# Shaping a minibinder around a methionine of nitrite reductase

A methionine on a β-strand, flanked by a cysteine and a histidine, marks a binding site on the small subunit of a Bacillota NAD(P)H nitrite reductase. A 65-residue minibinder was modelled against it. All structures and effects on binding here are a prediction model's presumably reasonable guesses, not measurements.

Target: MLTKIQVARLDEIDRLGARTVTIGDREVAIFRLSDGTVRALENRCPHKAGRLSEGMVCGAAVHCPLHDWKIDLNSGQVREPDHGQVTVYETEIDEKDGAIYISL

Starting binder: MKLIEFIFYSKKTGEILDTVIIDESKSFELIEMTKEGYFKIKDVNGEIHYLNRKEFYYKAEEVKN

Backbone model:
């Protein structure tokens, strides 16, 4: 059974920006896309553990700040020719107050 | 075509370093990181902008009609 945890509110995250939250030993990046939707990913690039929250967000991708790696925010997949996967967490938004929940 | 205006600010001074308008649908092709540690960004006019990864923060908004 997955646990839903409130991690942020929509108004705390600029569009094309990110916010981090630490849950136990996990650092999670919450990205907000240009259409206002959110994506939650492990905040670690598979190569050398760069923090994805510090990258540039555009479209549905984040550009790693350490290397020219591009991560698809929908799938968590690293764009070829590079290889890797970043964990993607399911998100839900409570429309009444803008609370963002992730499932772990 | 969705246009996004990026405003890059100096982390040190808060001054604007650059403003770049990019076609969001082509962001994969238009945003790169150089070996020297710069984001290389091609704007809608085809002009290239360089921003040191350690020196900026940014704000971005969709360009209004």
């Amino acid at each position: 059974m997955l646990t839903k945890i409130q991690v942020a509110r929509l108004d705390e995250i600029d569009r094309l920006g990110a916010r981090t939250v630490t849950i136990g030993d996990r650092e999670v990046a919450i990205f907000r896309l240009s259409d206002g939707t959110v994506r939650a990913l492990e905040n670690r690039c598979p190569h050398k553990a760069g923090r994805l929250s510090e990258g540039m967000v555009c479209g549905a991708a984040v550009h790693c700040p350490l290397h020219d790696w591009k991560i698809d925010l929908n799938s968590g997949q690293v764009r070829e020719p590079d290889h890797g996967q970043v964990t993607v967490y399911e998100t839900e938004i409570d429309e009444k107050d803008g609370a963002i929940y992730i499932s772990l | 075509m969705k246009l996004i205006e990026f405003i890059f600010y100096s982390k040190k001074t808060g001054e604007i370093l650059d403003t770049v308008i990019i076609d969001e649908s082509k962001s994969f092709e238009l945003i790169e990181m150089t070996k020297e540690g710069y984001f290389k960004i091609k704007d809608v006019n085809g002009e290239i902008h360089y921003l040191n990864r350690k020196e900026f923060y940014y704000k971005a908004e969709e360009v209004k009609n």

In the starting model, the methionine, target M56, lay among binder residues F6, F8, I31, F39, I41, F56 and Y58. Each trial altered the best design so far and was compared with it.

## Trial 1

E24L, F28V and M33I were made together. Binder E24 had hydrogen-bonded to target S34 and the G59 backbone, F28 had rested against target K70 and R79, and M33 had covered target P65, H67 and D68. Predicted affinity decreased sharply. No reliable pose emerged, so the loss of glutamate's hydrogen bonds was only one possible cause.

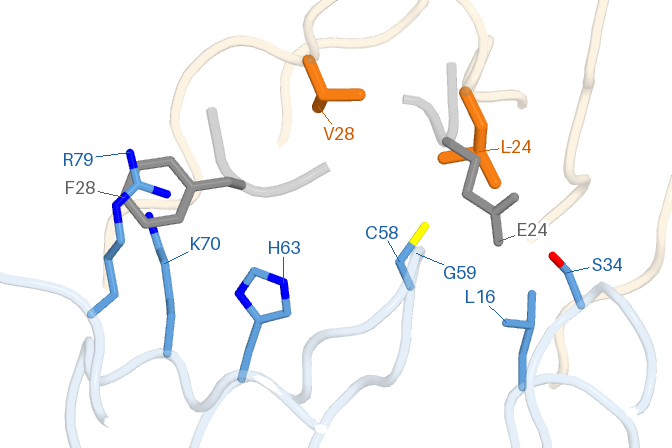
E24L and F28V laid onto the earlier pose near target S34, G59, K70 and R79, with old side chains gray, new ones orange and target residues blue. In every panel, a dashed line is a polar contact in that particular model; a bond that most other predictions lack is treated as absent in the text.

## Trial 2

E24L, S27L and F28L put leucines along one binder loop, where S27 had hydrogen-bonded to the backbone of target C58. The predicted effect was strongly negative, and again the binder could not be placed with confidence. Leucine could replace neither the glutamate's nor the serine's side-chain hydrogen bonds, which may have mattered.

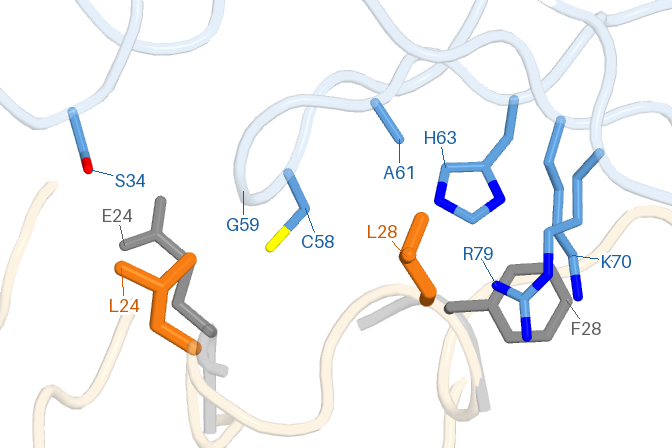
F28L and E24L laid onto the earlier pose near target S34, C58, K70 and R79.

## Trial 3

Next came F28D, L30S and F39W. Binder F28 had adjoined target K70 and R79, L30 had no lasting contact, and F39 had touched only target M56. The combination was expected to enhance affinity greatly and became the best design so far.

D28 formed a salt bridge with target R79, while the larger W39 spread across target G55, M56, H63 and P65. S30 remained free, and a few contacts elsewhere lapsed, including the hydrogen bond from binder S27. Charge pairing and broader aromatic coverage were both plausible contributors, but neither was isolated.

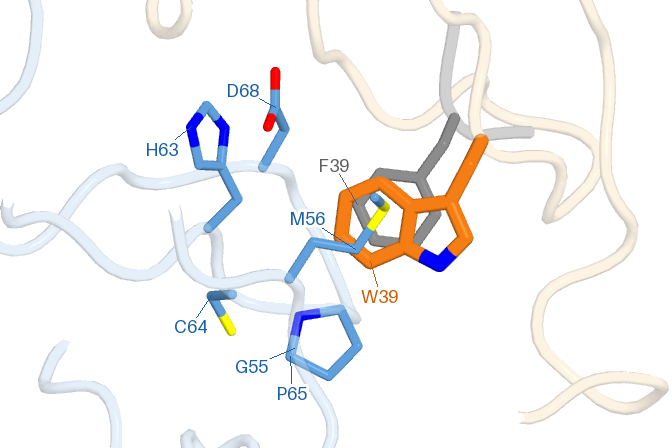
F39W beside target G55, M56, H63 and P65.

## Trial 4

R53H replaced a binder loop arginine that by now only grazed target P65 and L66. Predicted affinity increased greatly, and the substitution was carried forward. H53 settled against P65, suggesting that a compact, flat ring suited the proline surface better than a long, flexible side chain.

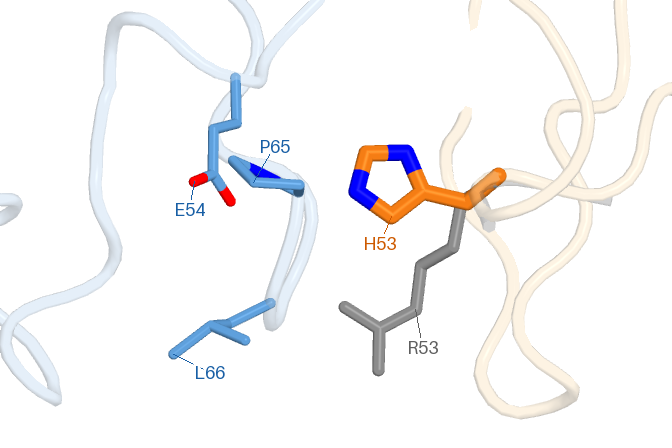
R53H beside target P65 and L66.

## Trial 5

Y58R changed a binder strand tyrosine that lay against target M56 and hydrogen-bonded to the backbone of target L16 and V57. It was expected to reduce affinity and was dropped.

R58 still reached M56 and L16, but exchanged the V57 bond for one to target G55. Binder I41 lost touch with M56 as F56 regained it. The rigid tyrosine ring probably organized this nonpolar cluster better than arginine did.

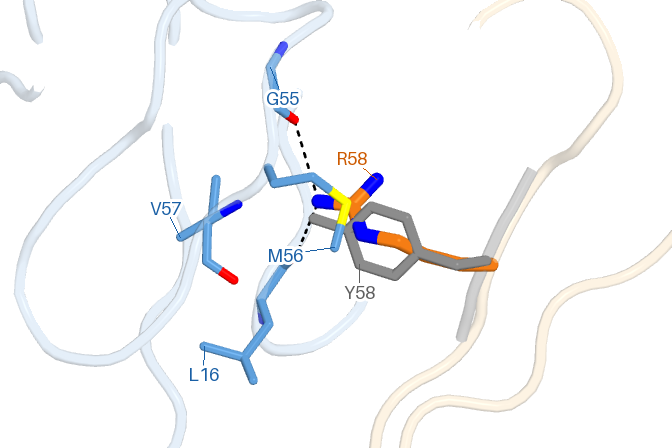
Y58R beside target L16, G55, M56 and V57.

## Trial 6

K2E, F8L and M33Q were combined. Binder K2 had hydrogen-bonded to target S34, F8 had touched target M56, and M33 had lain over target P65 and D68. Predicted affinity fell steeply.

Neither E2 nor L8 held a steady contact. Q33 bonded to the backbone of target P65 and L66, but the main-chain bond to D68 disappeared. The new polar contacts apparently could not offset these losses.

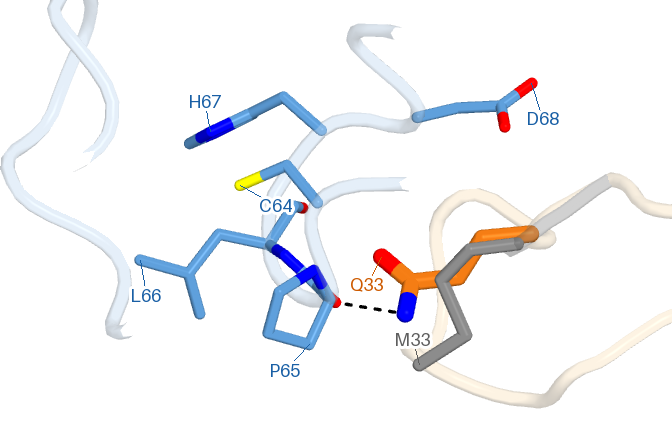
M33Q beside target P65, L66 and D68.

## Trial 7

This trial brought D28L, E32H and W39F. Binder D28 had paired with target R79, E32 had scarcely reached target D68, and W39 had spanned target G55, M56, H63 and P65. The predicted effect was negative.

H32 gained hydrogen bonds to target D68 and K70, but L28 could form no salt bridge, and F39 covered only M56 and P65. This was consistent with the aspartate, the tryptophan or both having helped in trial 3.

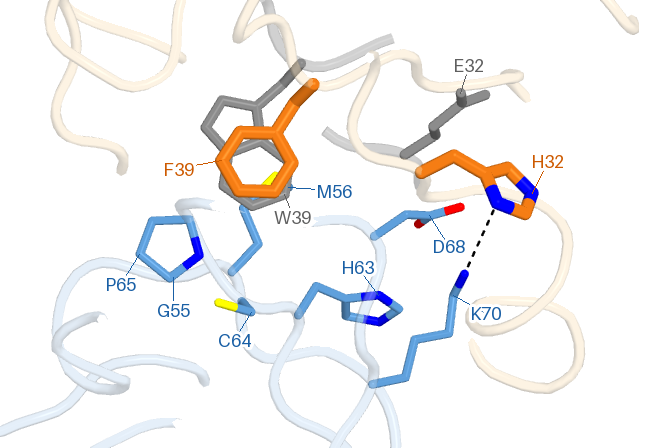
W39F and E32H near target M56, P65, D68 and K70.

## Trial 8

S27N, I31L and K59S followed. Binder S27 had touched target C58, I31 had contacted target M56 and made a main-chain hydrogen bond to H63, and K59 had formed a salt bridge with target D14. The set was expected to reduce affinity greatly. The pose was uncertain, leaving the lost charge pair and altered packing as unconfirmed explanations.

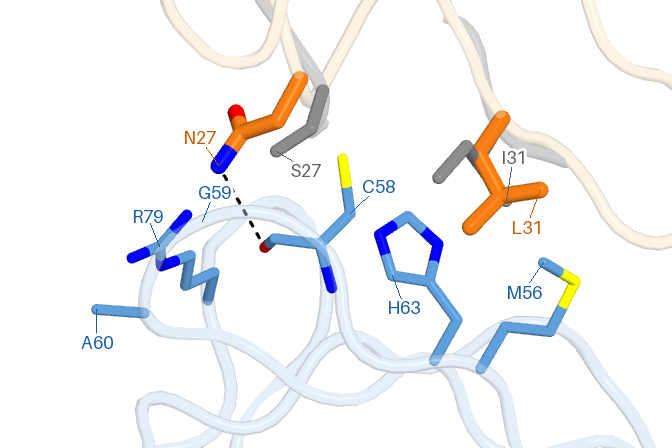
I31L and S27N near target M56, C58 and H63.

## Trial 9

S27I alone replaced the binder loop serine beside target C58. Predicted affinity decreased sharply.

I27 still touched C58, and binder I31 joined it, while D28 gained a hydrogen bond to target H63. However, binder F6 and I22 lost C58, and K2 lost target S34. Extra bulk seemed to disturb the surrounding fit, a reading compatible with the earlier leucine and asparagine variants.

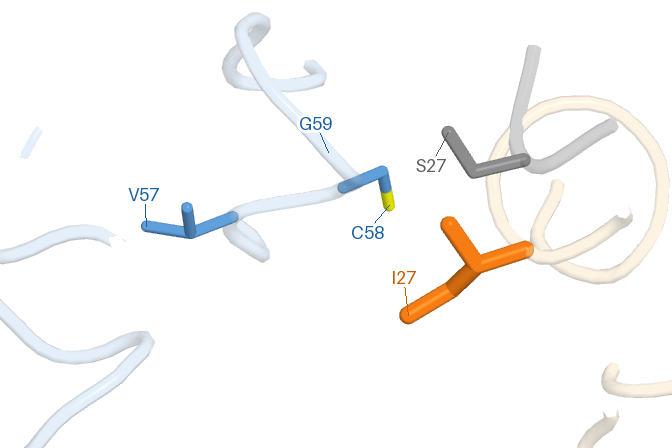
S27I beside target V57, C58 and G59.

## Trial 10

I31M, E32R and Y58F altered the binder isoleucine against target M56 and H63, the glutamate near target D68, and the tyrosine bonded to target L16 and V57. The predicted effect was strongly negative, with no dependable pose. Phenylalanine lacked tyrosine's hydrogen-bonding hydroxyl, but its share of the loss could not be determined.

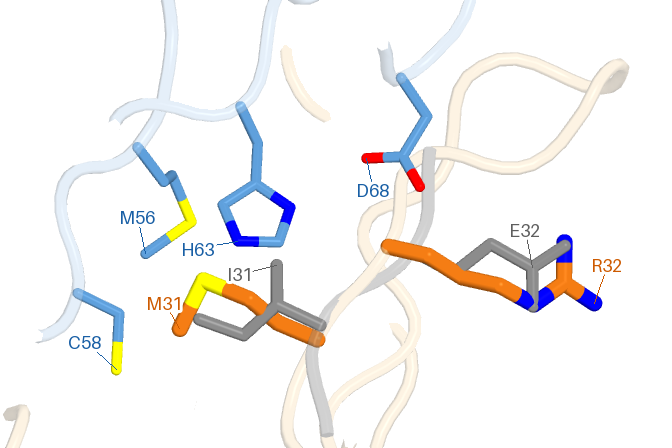
I31M and E32R near target M56, H63 and D68.

## Trial 11

D28F, I31V and M33L changed the binder residues facing target R79, M56 and P65, respectively. Together they were expected to reduce affinity greatly.

F28 touched only target K70, giving up the salt bridge. The shorter V31 lost M56 and its main-chain bond to target H63, whereas L33 largely preserved the methionine's contacts. The changes at binder positions 28 and 31 were therefore the likelier causes.

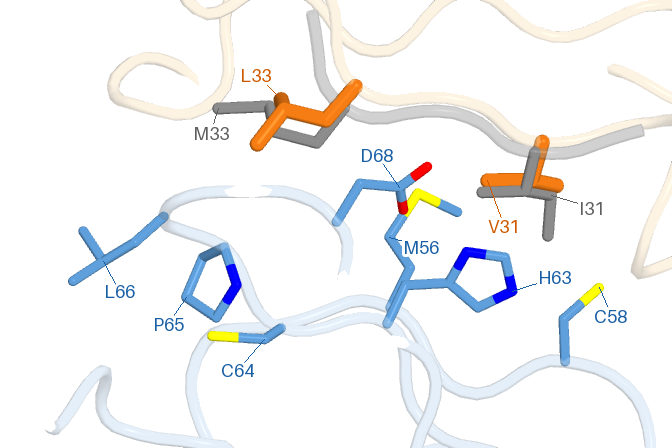
M33L and I31V near target M56, H63, P65 and D68.

## Trial 12

E5K, D28P and W39Y were introduced together. Binder E5 had no regular partner, D28 had paired with target R79, and W39 had reached from target G55 to P65. Predicted affinity dropped steeply.

K5 stayed unengaged, and P28 touched R79 without a charge to offer. Y39 bonded to the backbone of target M56 and H63 but lost G55 and P65, while binder I31 lost its bond to H63. As in trial 7, new hydrogen bonds apparently failed to replace the salt bridge and the broad ring.

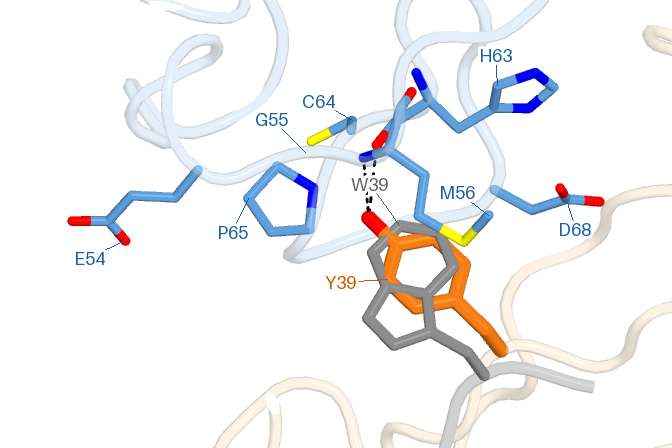
W39Y beside target G55, M56, H63 and P65.

## Trial 13

K35P replaced a binder loop lysine with no persistent target contact. Predicted affinity was essentially unchanged, and the substitution was not kept. P35 also stayed clear of the target, and the loop seemed to tolerate its rigidity.

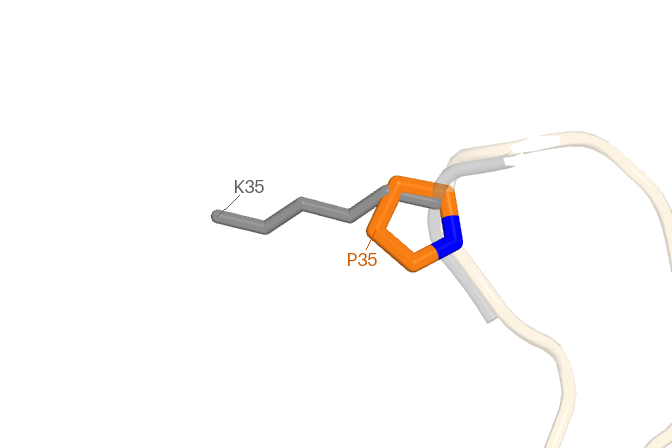
K35P, with no target residue close enough to draw.

## Trial 14

E24R reversed the charge of the binder glutamate that touched target C58 and hydrogen-bonded to S34 and G59. The predicted effect was strongly negative, and no trustworthy pose remained. Together with both E24L variants, this suggested that the loop needed a hydrogen-bond acceptor here, a role neither arginine nor leucine could fill.

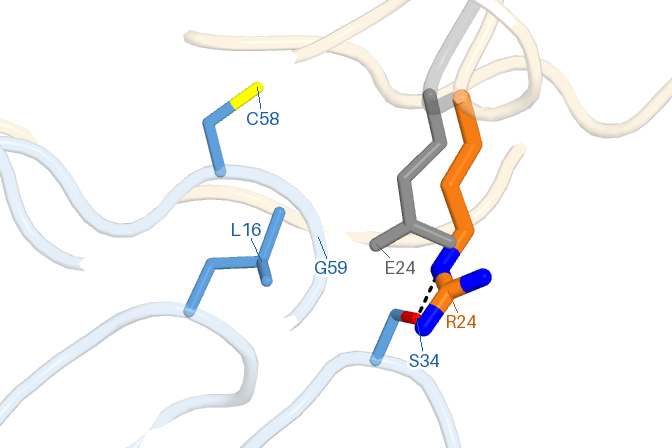
E24R near target S34, C58 and G59.

## Trial 15

K2L, E32R and A60Y changed the binder lysine bonded to target S34, the glutamate near target D68, and the alanine against target L16. Predicted affinity decreased greatly. Tyrosine may have crowded L16, or the S34 bond may have been missed, but the doubtful pose could not settle the matter.

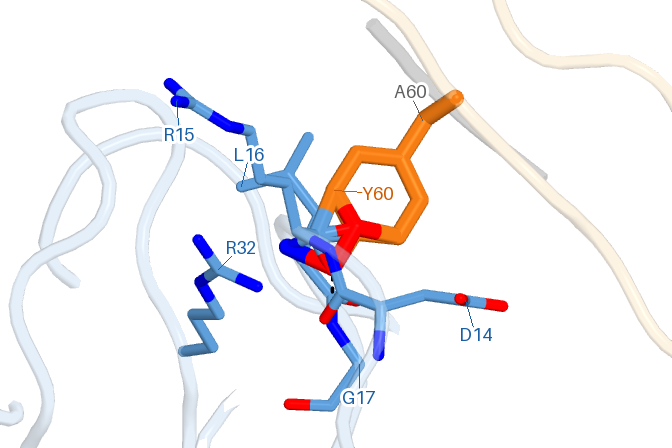
A60Y near target D14, R15 and L16.

## Trial 16

V20A, K35P and N65Q changed a binder strand residue, a loop residue and the C terminus, none in steady contact with the target. The combination was expected to enhance affinity and became the best design so far.

The new residues made no lasting contacts either, so contacts did not explain the gain. Since K35P alone had been neutral, the other substitutions or their combination with it may have acted indirectly.

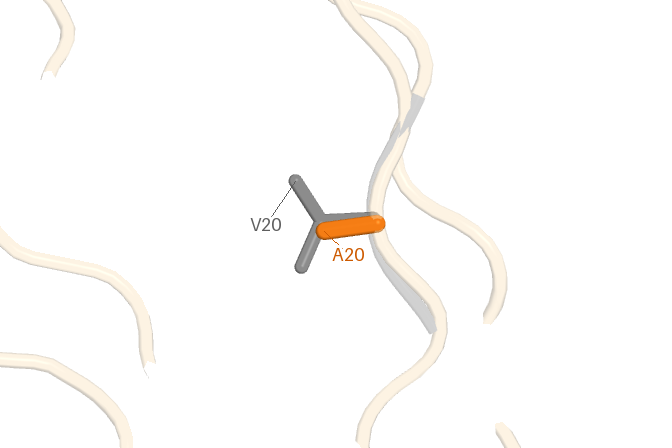
V20A, with no target residue close enough to draw.

## Trial 17

F6W, F8L and M33R were combined. Binder F6 and F8 had both touched target M56, with F6 also reaching C58, and M33 had covered target P65 and D68. The predicted effect was strongly negative, and the pose was unreliable. Resizing the residues around M56 or adding charge beside P65 could each have spoiled the fit.

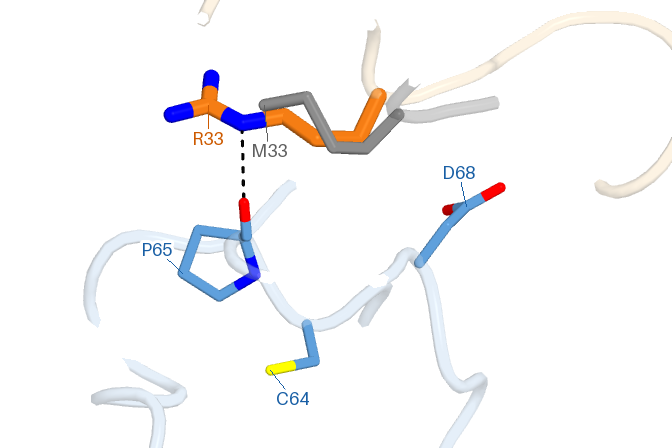
M33R near target C64, P65 and D68.

## What the predictions favor

The best design overall came from trial 16 and carried V20A, F28D, L30S, K35P, F39W, R53H and N65Q. Its predicted affinity was far above that of the starting design, and its interface was modelled with confidence.

Final binder: MKLIEFIFYSKKTGEILDTAIIDESKSDESIEMTPEGYWKIKDVNGEIHYLNHKEFYYKAEEVKQ

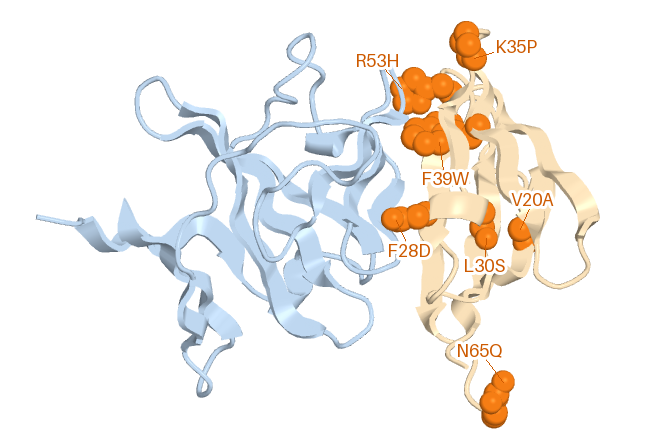
The final complex, with the target pale blue, the binder pale orange and side chains differing from the start as orange spheres.

The predictions favored a nonpolar enclosure for target M56, built from binder F6, F8, I31, W39, I41 and Y58. Tryptophan at 39 extended that surface to target H63 and P65, and tyrosine at 58 added backbone hydrogen bonds. Target P65 was best served by a compact histidine ring at binder position 53, with M33 alongside.

Around this core, the favored binder had an acceptor, E24, for target S34 and G59, and a small serine at 27 beside target C58. It also placed acidic D28 opposite target R79, basic K59 opposite target D14, and nonpolar I4 and A60 against target L16, although these preferences were not tested singly.

The clearest things to avoid were arginine at binder positions 24 and 58 and bulk at 27. Combinations that removed the salt bridges or reshaped the enclosure of M56 by shrinking its side chains also lowered predicted affinity, even when they added hydrogen bonds.